A nanobody against a bacterial DUF86 domain-containing protein

The starting design was a 117-residue nanobody that lay across a mostly helical face of its target, a bacterial DUF86 domain-containing protein. All structures and binding changes here were computed from modelled interfaces, not measured.

Target sequence: MTNLMLIEDKISSIKKYLKILERYKKLSRKEIEQNIDLRGAVERYLYLVTQATIDLAETIIAYKKFRKPTTYSENFDILKEETVISTDLTKNMIDMAGFRNIMTHDYDKLDYKKIYDVLKNKLTDIEKFVKSVSKYLSI

Starting nanobody: QVQLVESGGGLVQSGDSLRLSCTASGRSIRFLIMGWYRQAPGKRRELVADIFMGGVTLYADSVKGRFTISRDNTKDTVYLQMNSLKPEDTAVYYCNALDLETMDEYWGKGTQVTVSS

Structure prediction before any mutation:
Amino acid sequence: MTNLMLIEDKISSIKKYLKILERYKKLSRKEIEQNIDLRGAVERYLYLVTQATIDLAETIIAYKKFRKPTTYSENFDILKEETVISTDLTKNMIDMAGFRNIMTHDYDKLDYKKIYDVLKNKLTDIEKFVKSVSKYLSI
Amino acid sequence: QVQLVESGGGLVQSGDSLRLSCTASGRSIRFLIMGWYRQAPGKRRELVADIFMGGVTLYADSVKGRFTISRDNTKDTVYLQMNSLKPEDTAVYYCNALDLETMDEYWGKGTQVTVSS
């Protein structure tokens, strides 16, 4: 599989995860938080979409042979340096990487208000990221 | 491969009730988010109701209090009970399923509902 095919595959996965999350976005925080099956699905797909977004950034950096990142969040700084994404989007994507890290390492500290805020208000940042990298790569 | 077949559409008068059914084959509906969408002539397809695994429901504002979505997992069938129908409810109604394991989405062919004044 070529590196460009890997990029396109990652974008496809992100779009599928976002489609699933859009069905859940219409529910209230209380409805999701109080139902184990709904909570499980939302948390699973938020993890999957945030991880896939970081993976996409890493794959683009490798494909374009940009400088090597030392942290997950540095992937987005590198893409900003190369003018793939804007300064404002970079800040939001770094916040998303922080959220993903909390989900994997410090989940007990994660307030459900934050999980719901990401579901309701932050998925558009991932959409913007996909659009920006697609434009940059002419795909 | 999931197939969805709607039934129960028809011509009714304003204020009447109608019950739509959607039967799924190829996959138990207990693994699916099921929903009803509708499309009126010249308009975009819009959500009417969703029913999630575990029975939580979601409705468009325009149908709240008049329409009820329900499921029978033993018959792999989802229902839309439509009460107090209005001419504005006239549309083709489509059954929709979203499989959370495969991330595939499926649509029925639709059933016409026409509400005369």

Numbering is sequential along each chain, not by an antibody scheme. The interface centred on target Arg23, which formed a salt bridge with nanobody Asp50 and a hydrogen bond with Asn96, while nanobody Ile33, Phe52 and Leu98 packed around it. On one side, CDR2 reached the target's Tyr24, Lys26, Leu27 and Leu38. On the other, CDR3 covered target Ile20 and paired its Glu105 with target Lys19. This design was the first running best, and all changes were made in the nanobody.

The first variant combined Asn96→Thr with Leu100→Trp and gave a large predicted loss of binding. In CDR3, Leu100 had rested on target Ile20 and made a backbone hydrogen bond with target Tyr45. The variant could not be placed reliably. Threonine may have fallen short of target Arg23, or the indole may have been too bulky.

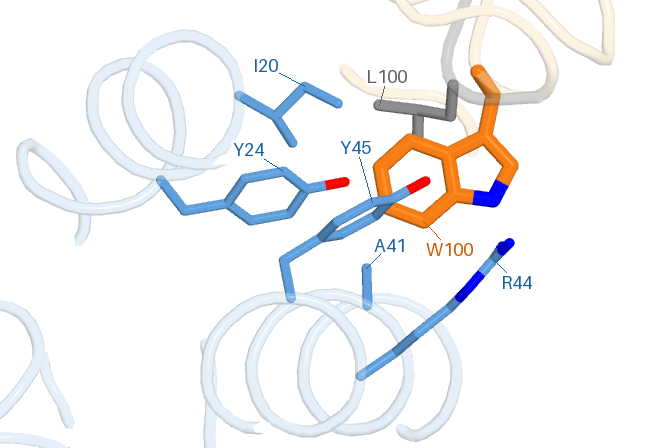
Leu100→Trp overlaid on the earlier pose, with the old side chain gray, the new one orange and target residues, including Ile20 and Tyr45, blue. Dashes in these pictures mark polar contacts in a single prediction; some don't hold up in repeat predictions, and the text doesn't count them.

Phe52→Ile with Asn96→Ala was predicted to impair binding severely. The CDR2 phenyl ring had lain against target Arg23, Tyr24, Leu27 and Leu38. Isoleucine lacks that flat face, and alanine's side chain cannot hydrogen-bond to the arginine. Either could explain why no dependable binding mode emerged.

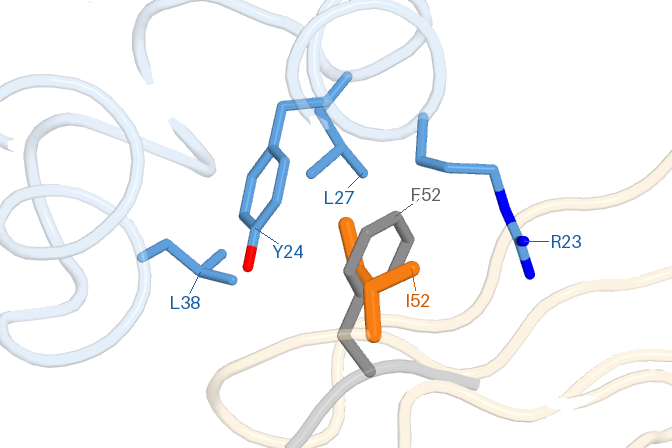
Phe52→Ile overlaid on the earlier pose, beside target Arg23, Tyr24, Leu27 and Leu38.

Asn96→Gln and Leu98→Arg, both in CDR3, brought a predicted loss. Leu98 had covered target Ile20 and Arg23, so arginine there would put one positive charge beside another, while glutamine would push the amide farther out. These are inferences, since the variant's placement was uncertain.

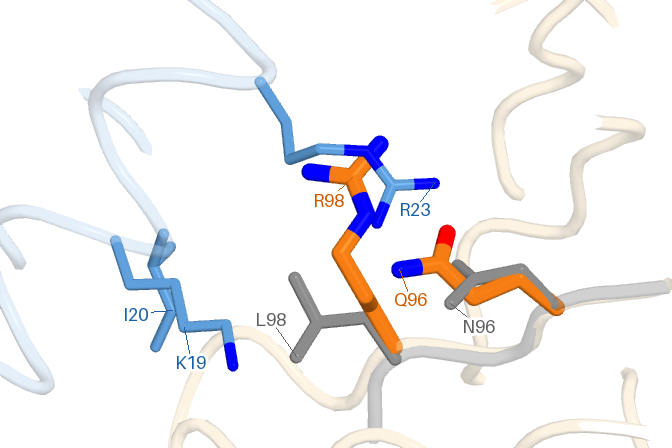
Leu98→Arg and Asn96→Gln overlaid on the earlier pose, near target Lys19, Ile20 and Arg23.

Ile33→Val, Gly35→Gln and Thr57→His together produced a large predicted loss. In CDR1, Ile33 had packed against target Arg23 and Tyr24, and Gly35 had just brushed that arginine. In CDR2, Thr57 had only grazed target Glu31. No reliable complex resulted, perhaps because valine left a gap or glutamine crowded the arginine.

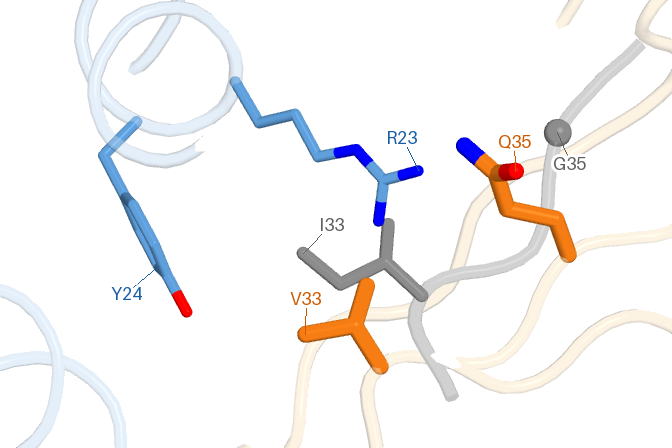
Ile33→Val and Gly35→Gln beside target Arg23 and Tyr24.

With Ile33→Arg and Leu98→Val, binding was predicted to be much impaired. Both original side chains had offered nonpolar surface to target Arg23. Adding a like charge on one side and trimming the packing on the other plausibly spoiled that seat, although the new contacts could not be assigned.

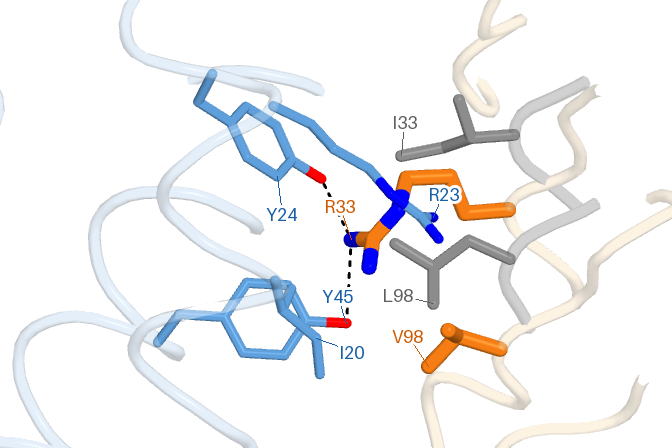
Ile33→Arg and Leu98→Val with target Ile20, Arg23, Tyr24 and Tyr45.

Pairing Ile33→Phe with Met103→Pro led to a large predicted loss and no settled orientation. The ring may have been too big beside target Arg23 and Tyr24. Met103 had stretched along target Lys16, Tyr17 and Ile20, and proline would both shorten that reach and constrain the CDR3 backbone.

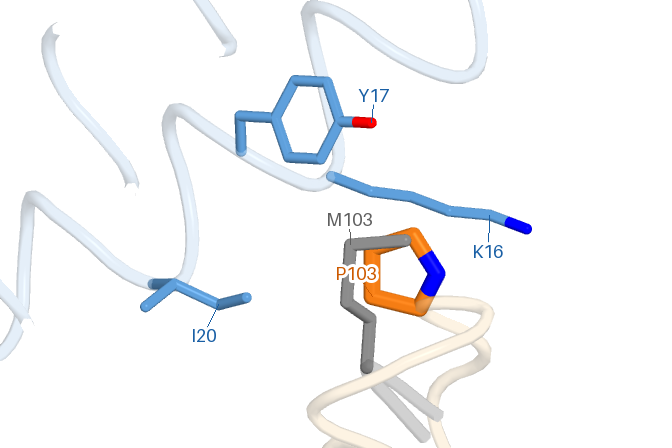
Met103→Pro near target Lys16, Tyr17 and Ile20.

The combination of Phe52→Ile, Asn96→Trp and Met103→Phe was predicted to impair binding heavily. It removed both a ring and an amide that had held target Arg23, and put a rigid aromatic where flexible methionine had met target Ile20. Without a trustworthy structure, the three effects could not be separated.

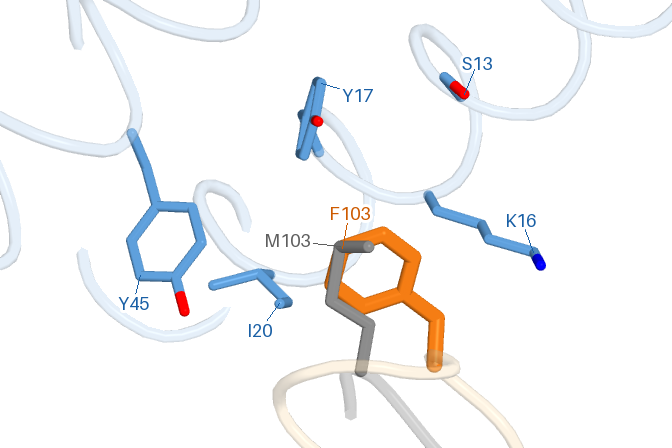
Met103→Phe among target Ser13, Lys16, Tyr17, Ile20 and Tyr45.

Ile33→Ala with Asp50→Glu gave a large predicted loss, and the nanobody's position became uncertain. Alanine would give up much of the packing on target Arg23 and Tyr24. Glutamate kept the charge in CDR2, but its extra methylene may have misaligned the salt bridge to that arginine.

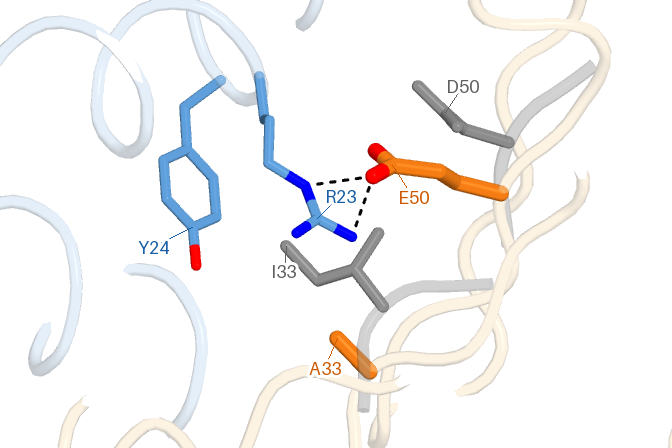
Asp50→Glu and Ile33→Ala next to target Arg23 and Tyr24.

For Asp50→Gly, Phe52→Met and Asn96→Leu, the predicted loss was again large. Target Arg23 was deprived of its charge partner, an aromatic neighbour and a hydrogen-bond acceptor at once, which probably explains the lack of a convincing fit. The starting design remained the running best.

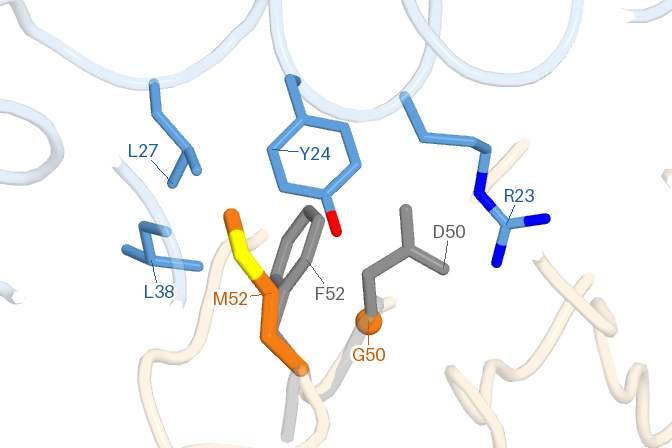
Phe52→Met and Asp50→Gly overlaid on the earlier pose, with target Arg23, Tyr24, Leu27 and Leu38.

Ile33→Leu, Phe52→Tyr and Met103→Gly were together predicted to improve binding. Leu33 kept the packing on target Arg23 and Tyr24 and added a backbone hydrogen bond with the arginine. Tyr52 preserved the ring's contacts and hydrogen-bonded to the same arginine's backbone, presumably through its hydroxyl. Gly103 only skimmed target Lys16 and Lys19, suggesting that methionine's packing was dispensable. Elsewhere, target Lys26 exchanged its contact with nanobody Leu47 for a hydrogen bond to framework Tyr37 and a salt bridge to Asp50, and nanobody Met53 reached target Ala41. No single change could be credited, and all three entered the running best.

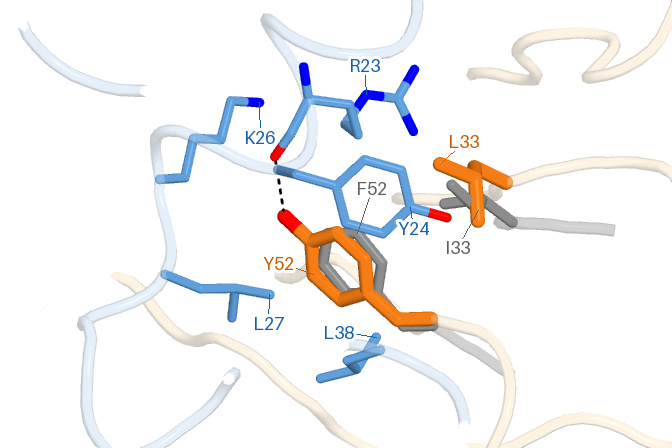
Phe52→Tyr and Ile33→Leu with target Arg23, Tyr24, Lys26, Leu27 and Leu38.

On that background, Met53→Ile, Leu58→Ala and Glu101→Pro yielded a predicted gain. In CDR2, Met53 had touched target Asp37, Leu38 and Ala41, whereas Ile53 kept only the aspartate. Ala58 still met target Lys26. In CDR3, Pro101 gave up a backbone hydrogen bond with target Lys16 and lay lightly by target Arg44 and Tyr45. Target Lys26 gained packing from nanobody Leu47 and Asp50, and its hydrogen bond moved from Tyr37 to Tyr52. The nanobody also lost Leu33's backbone bond and Val56's contact with target Asn35. This mixed exchange did not clearly explain the gain, but the variant became the running best.

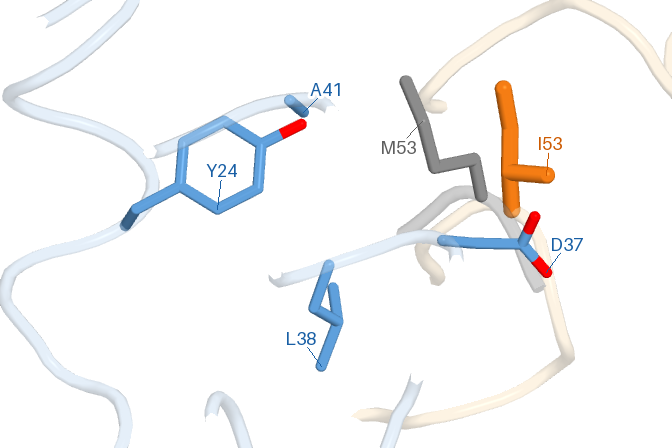
Met53→Ile near target Tyr24, Asp37, Leu38 and Ala41.

Tyr52→Leu with Asp104→Tyr was predicted to impair binding sharply. Tyr52 had hydrogen-bonded to target Lys26 and the Arg23 backbone while packing against Tyr24, Leu27 and Leu38. In CDR3, Asp104 had formed a salt bridge with target Lys16. Leucine has no hydroxyl and tyrosine no charge, so both anchors were probably weakened, and no credible placement was found.

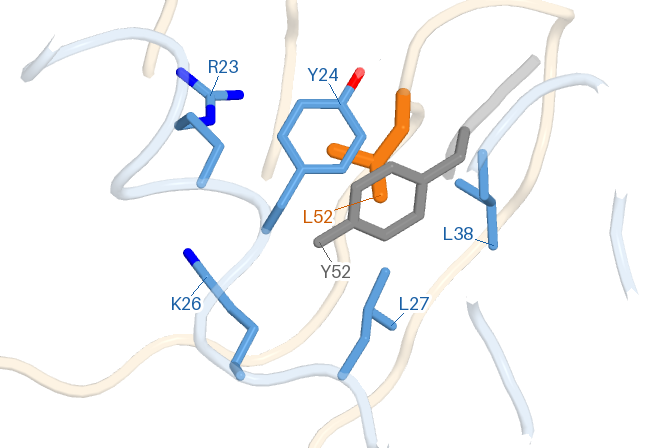
Tyr52→Leu beside target Arg23, Tyr24, Lys26, Leu27 and Leu38.

Tyr52→Phe, Leu98→His and Leu100→Glu resulted in a predicted loss. Phe52 kept the ring packing but lost the hydrogen bonds to target Arg23 and Lys26. Nanobody Asp50 also stopped packing against that lysine, and Ile53 left target Asp37. His98 stayed on target Ile20 and added a hydrogen bond to Arg23, while Glu100 met target Ala41 and made backbone bonds with Arg44 as well as Tyr45. Those additions apparently did not repay the missing hydroxyl or the cost of moving polar groups out of water.

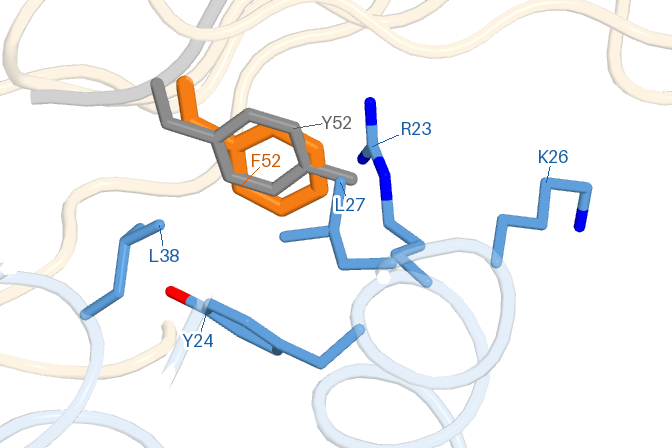
Tyr52→Phe with target Arg23, Tyr24, Lys26, Leu27 and Leu38.

Val56→Ala with Leu98→Ile was predicted to improve binding, and both changes were carried forward. Ala56 in CDR2 touched target Leu38 as valine had, and Ile98 covered target Ile20 as leucine had. With the partners unchanged, the contacts did not account for the gain.

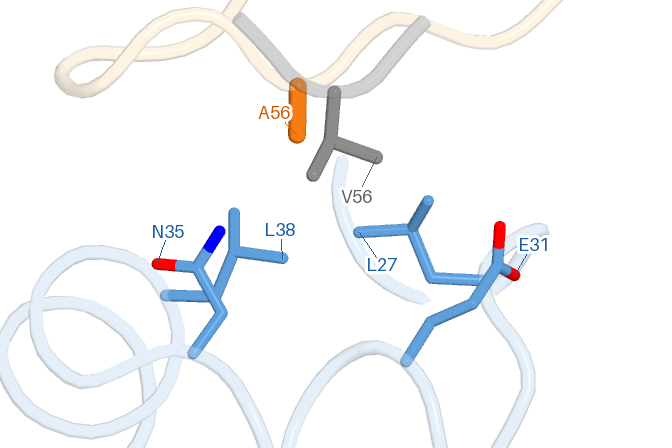
Val56→Ala near target Leu27, Glu31, Asn35 and Leu38.

Three adjacent CDR2 changes, Tyr52→Lys, Ile53→Val and Gly54→Leu, caused a large predicted loss. Lysine would forfeit the ring's packing on target Tyr24, Leu27 and Leu38 and set a positive charge beside tyrosine's former hydrogen-bond partners, target Arg23 and Lys26. Ile53 had leaned on target Asp37 and Gly54 had only just reached it, so valine may have lost that contact or leucine crowded the loop. The modelled complex was too uncertain to settle the cause, and the running best stayed as it was.

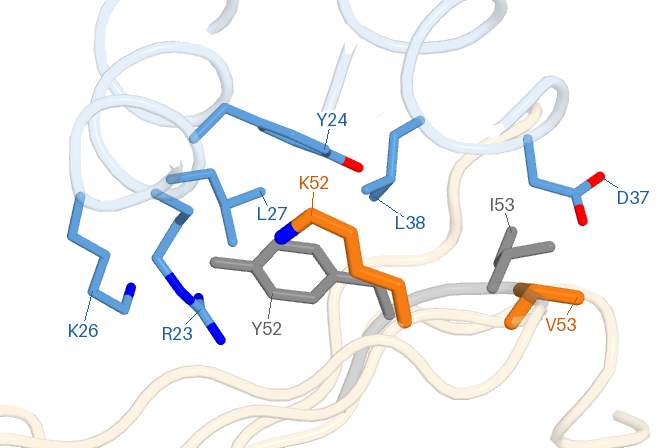
Tyr52→Lys and Ile53→Val overlaid on the earlier pose, with target Arg23, Tyr24, Lys26, Leu27, Asp37 and Leu38.

The best design overall was the variant that added Val56→Ala and Leu98→Ile, with a confidently modelled interface and a large predicted gain over the start. It also carried Ile33→Leu, Phe52→Tyr, Met53→Ile, Leu58→Ala, Glu101→Pro and Met103→Gly.

Final nanobody: QVQLVESGGGLVQSGDSLRLSCTASGRSIRFLLMGWYRQAPGKRRELVADIYIGGATAYADSVKGRFTISRDNTKDTVYLQMNSLKPEDTAVYYCNAIDLPTGDEYWGKGTQVTVSS

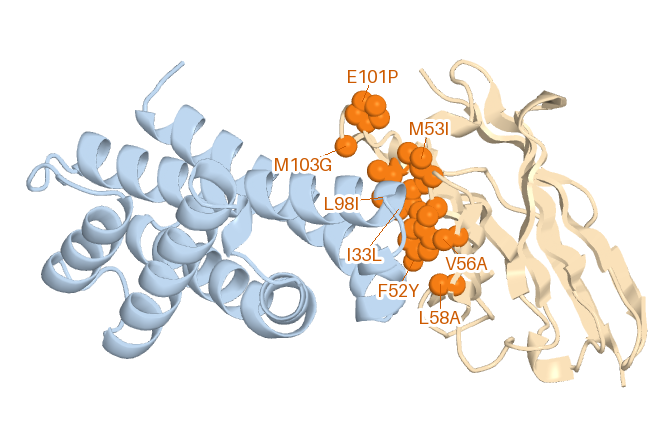
The final complex, with the target pale blue, the nanobody pale orange and the side chains that differ from the start as orange spheres.

The predictions favored a binder built around target Arg23 and Lys26. On the nanobody, that meant Asp50 pairing with both charges, Asn96 and Tyr37 hydrogen-bonding to the arginine, and a medium aliphatic side chain, leucine or isoleucine, at 33. Position 52 did best with an aromatic ring against target Tyr24, Leu27 and Leu38, preferably tyrosine with its added hydrogen bonds. In CDR3, the favored design put an aliphatic residue at 98 over target Ile20, Glu105 against target Lys19, and backbone hydrogen bonds from positions 100 to 102 to target Lys16, Arg44 and Tyr45. Small side chains sufficed at nanobody positions 56, 58 and 103. Because changes always came in groups, the cautions are inferences, but the predictions argued against replacing Asp50 or Asn96, removing the ring at 52, shrinking or enlarging the side chain at 33, and bringing positive charge next to target Arg23.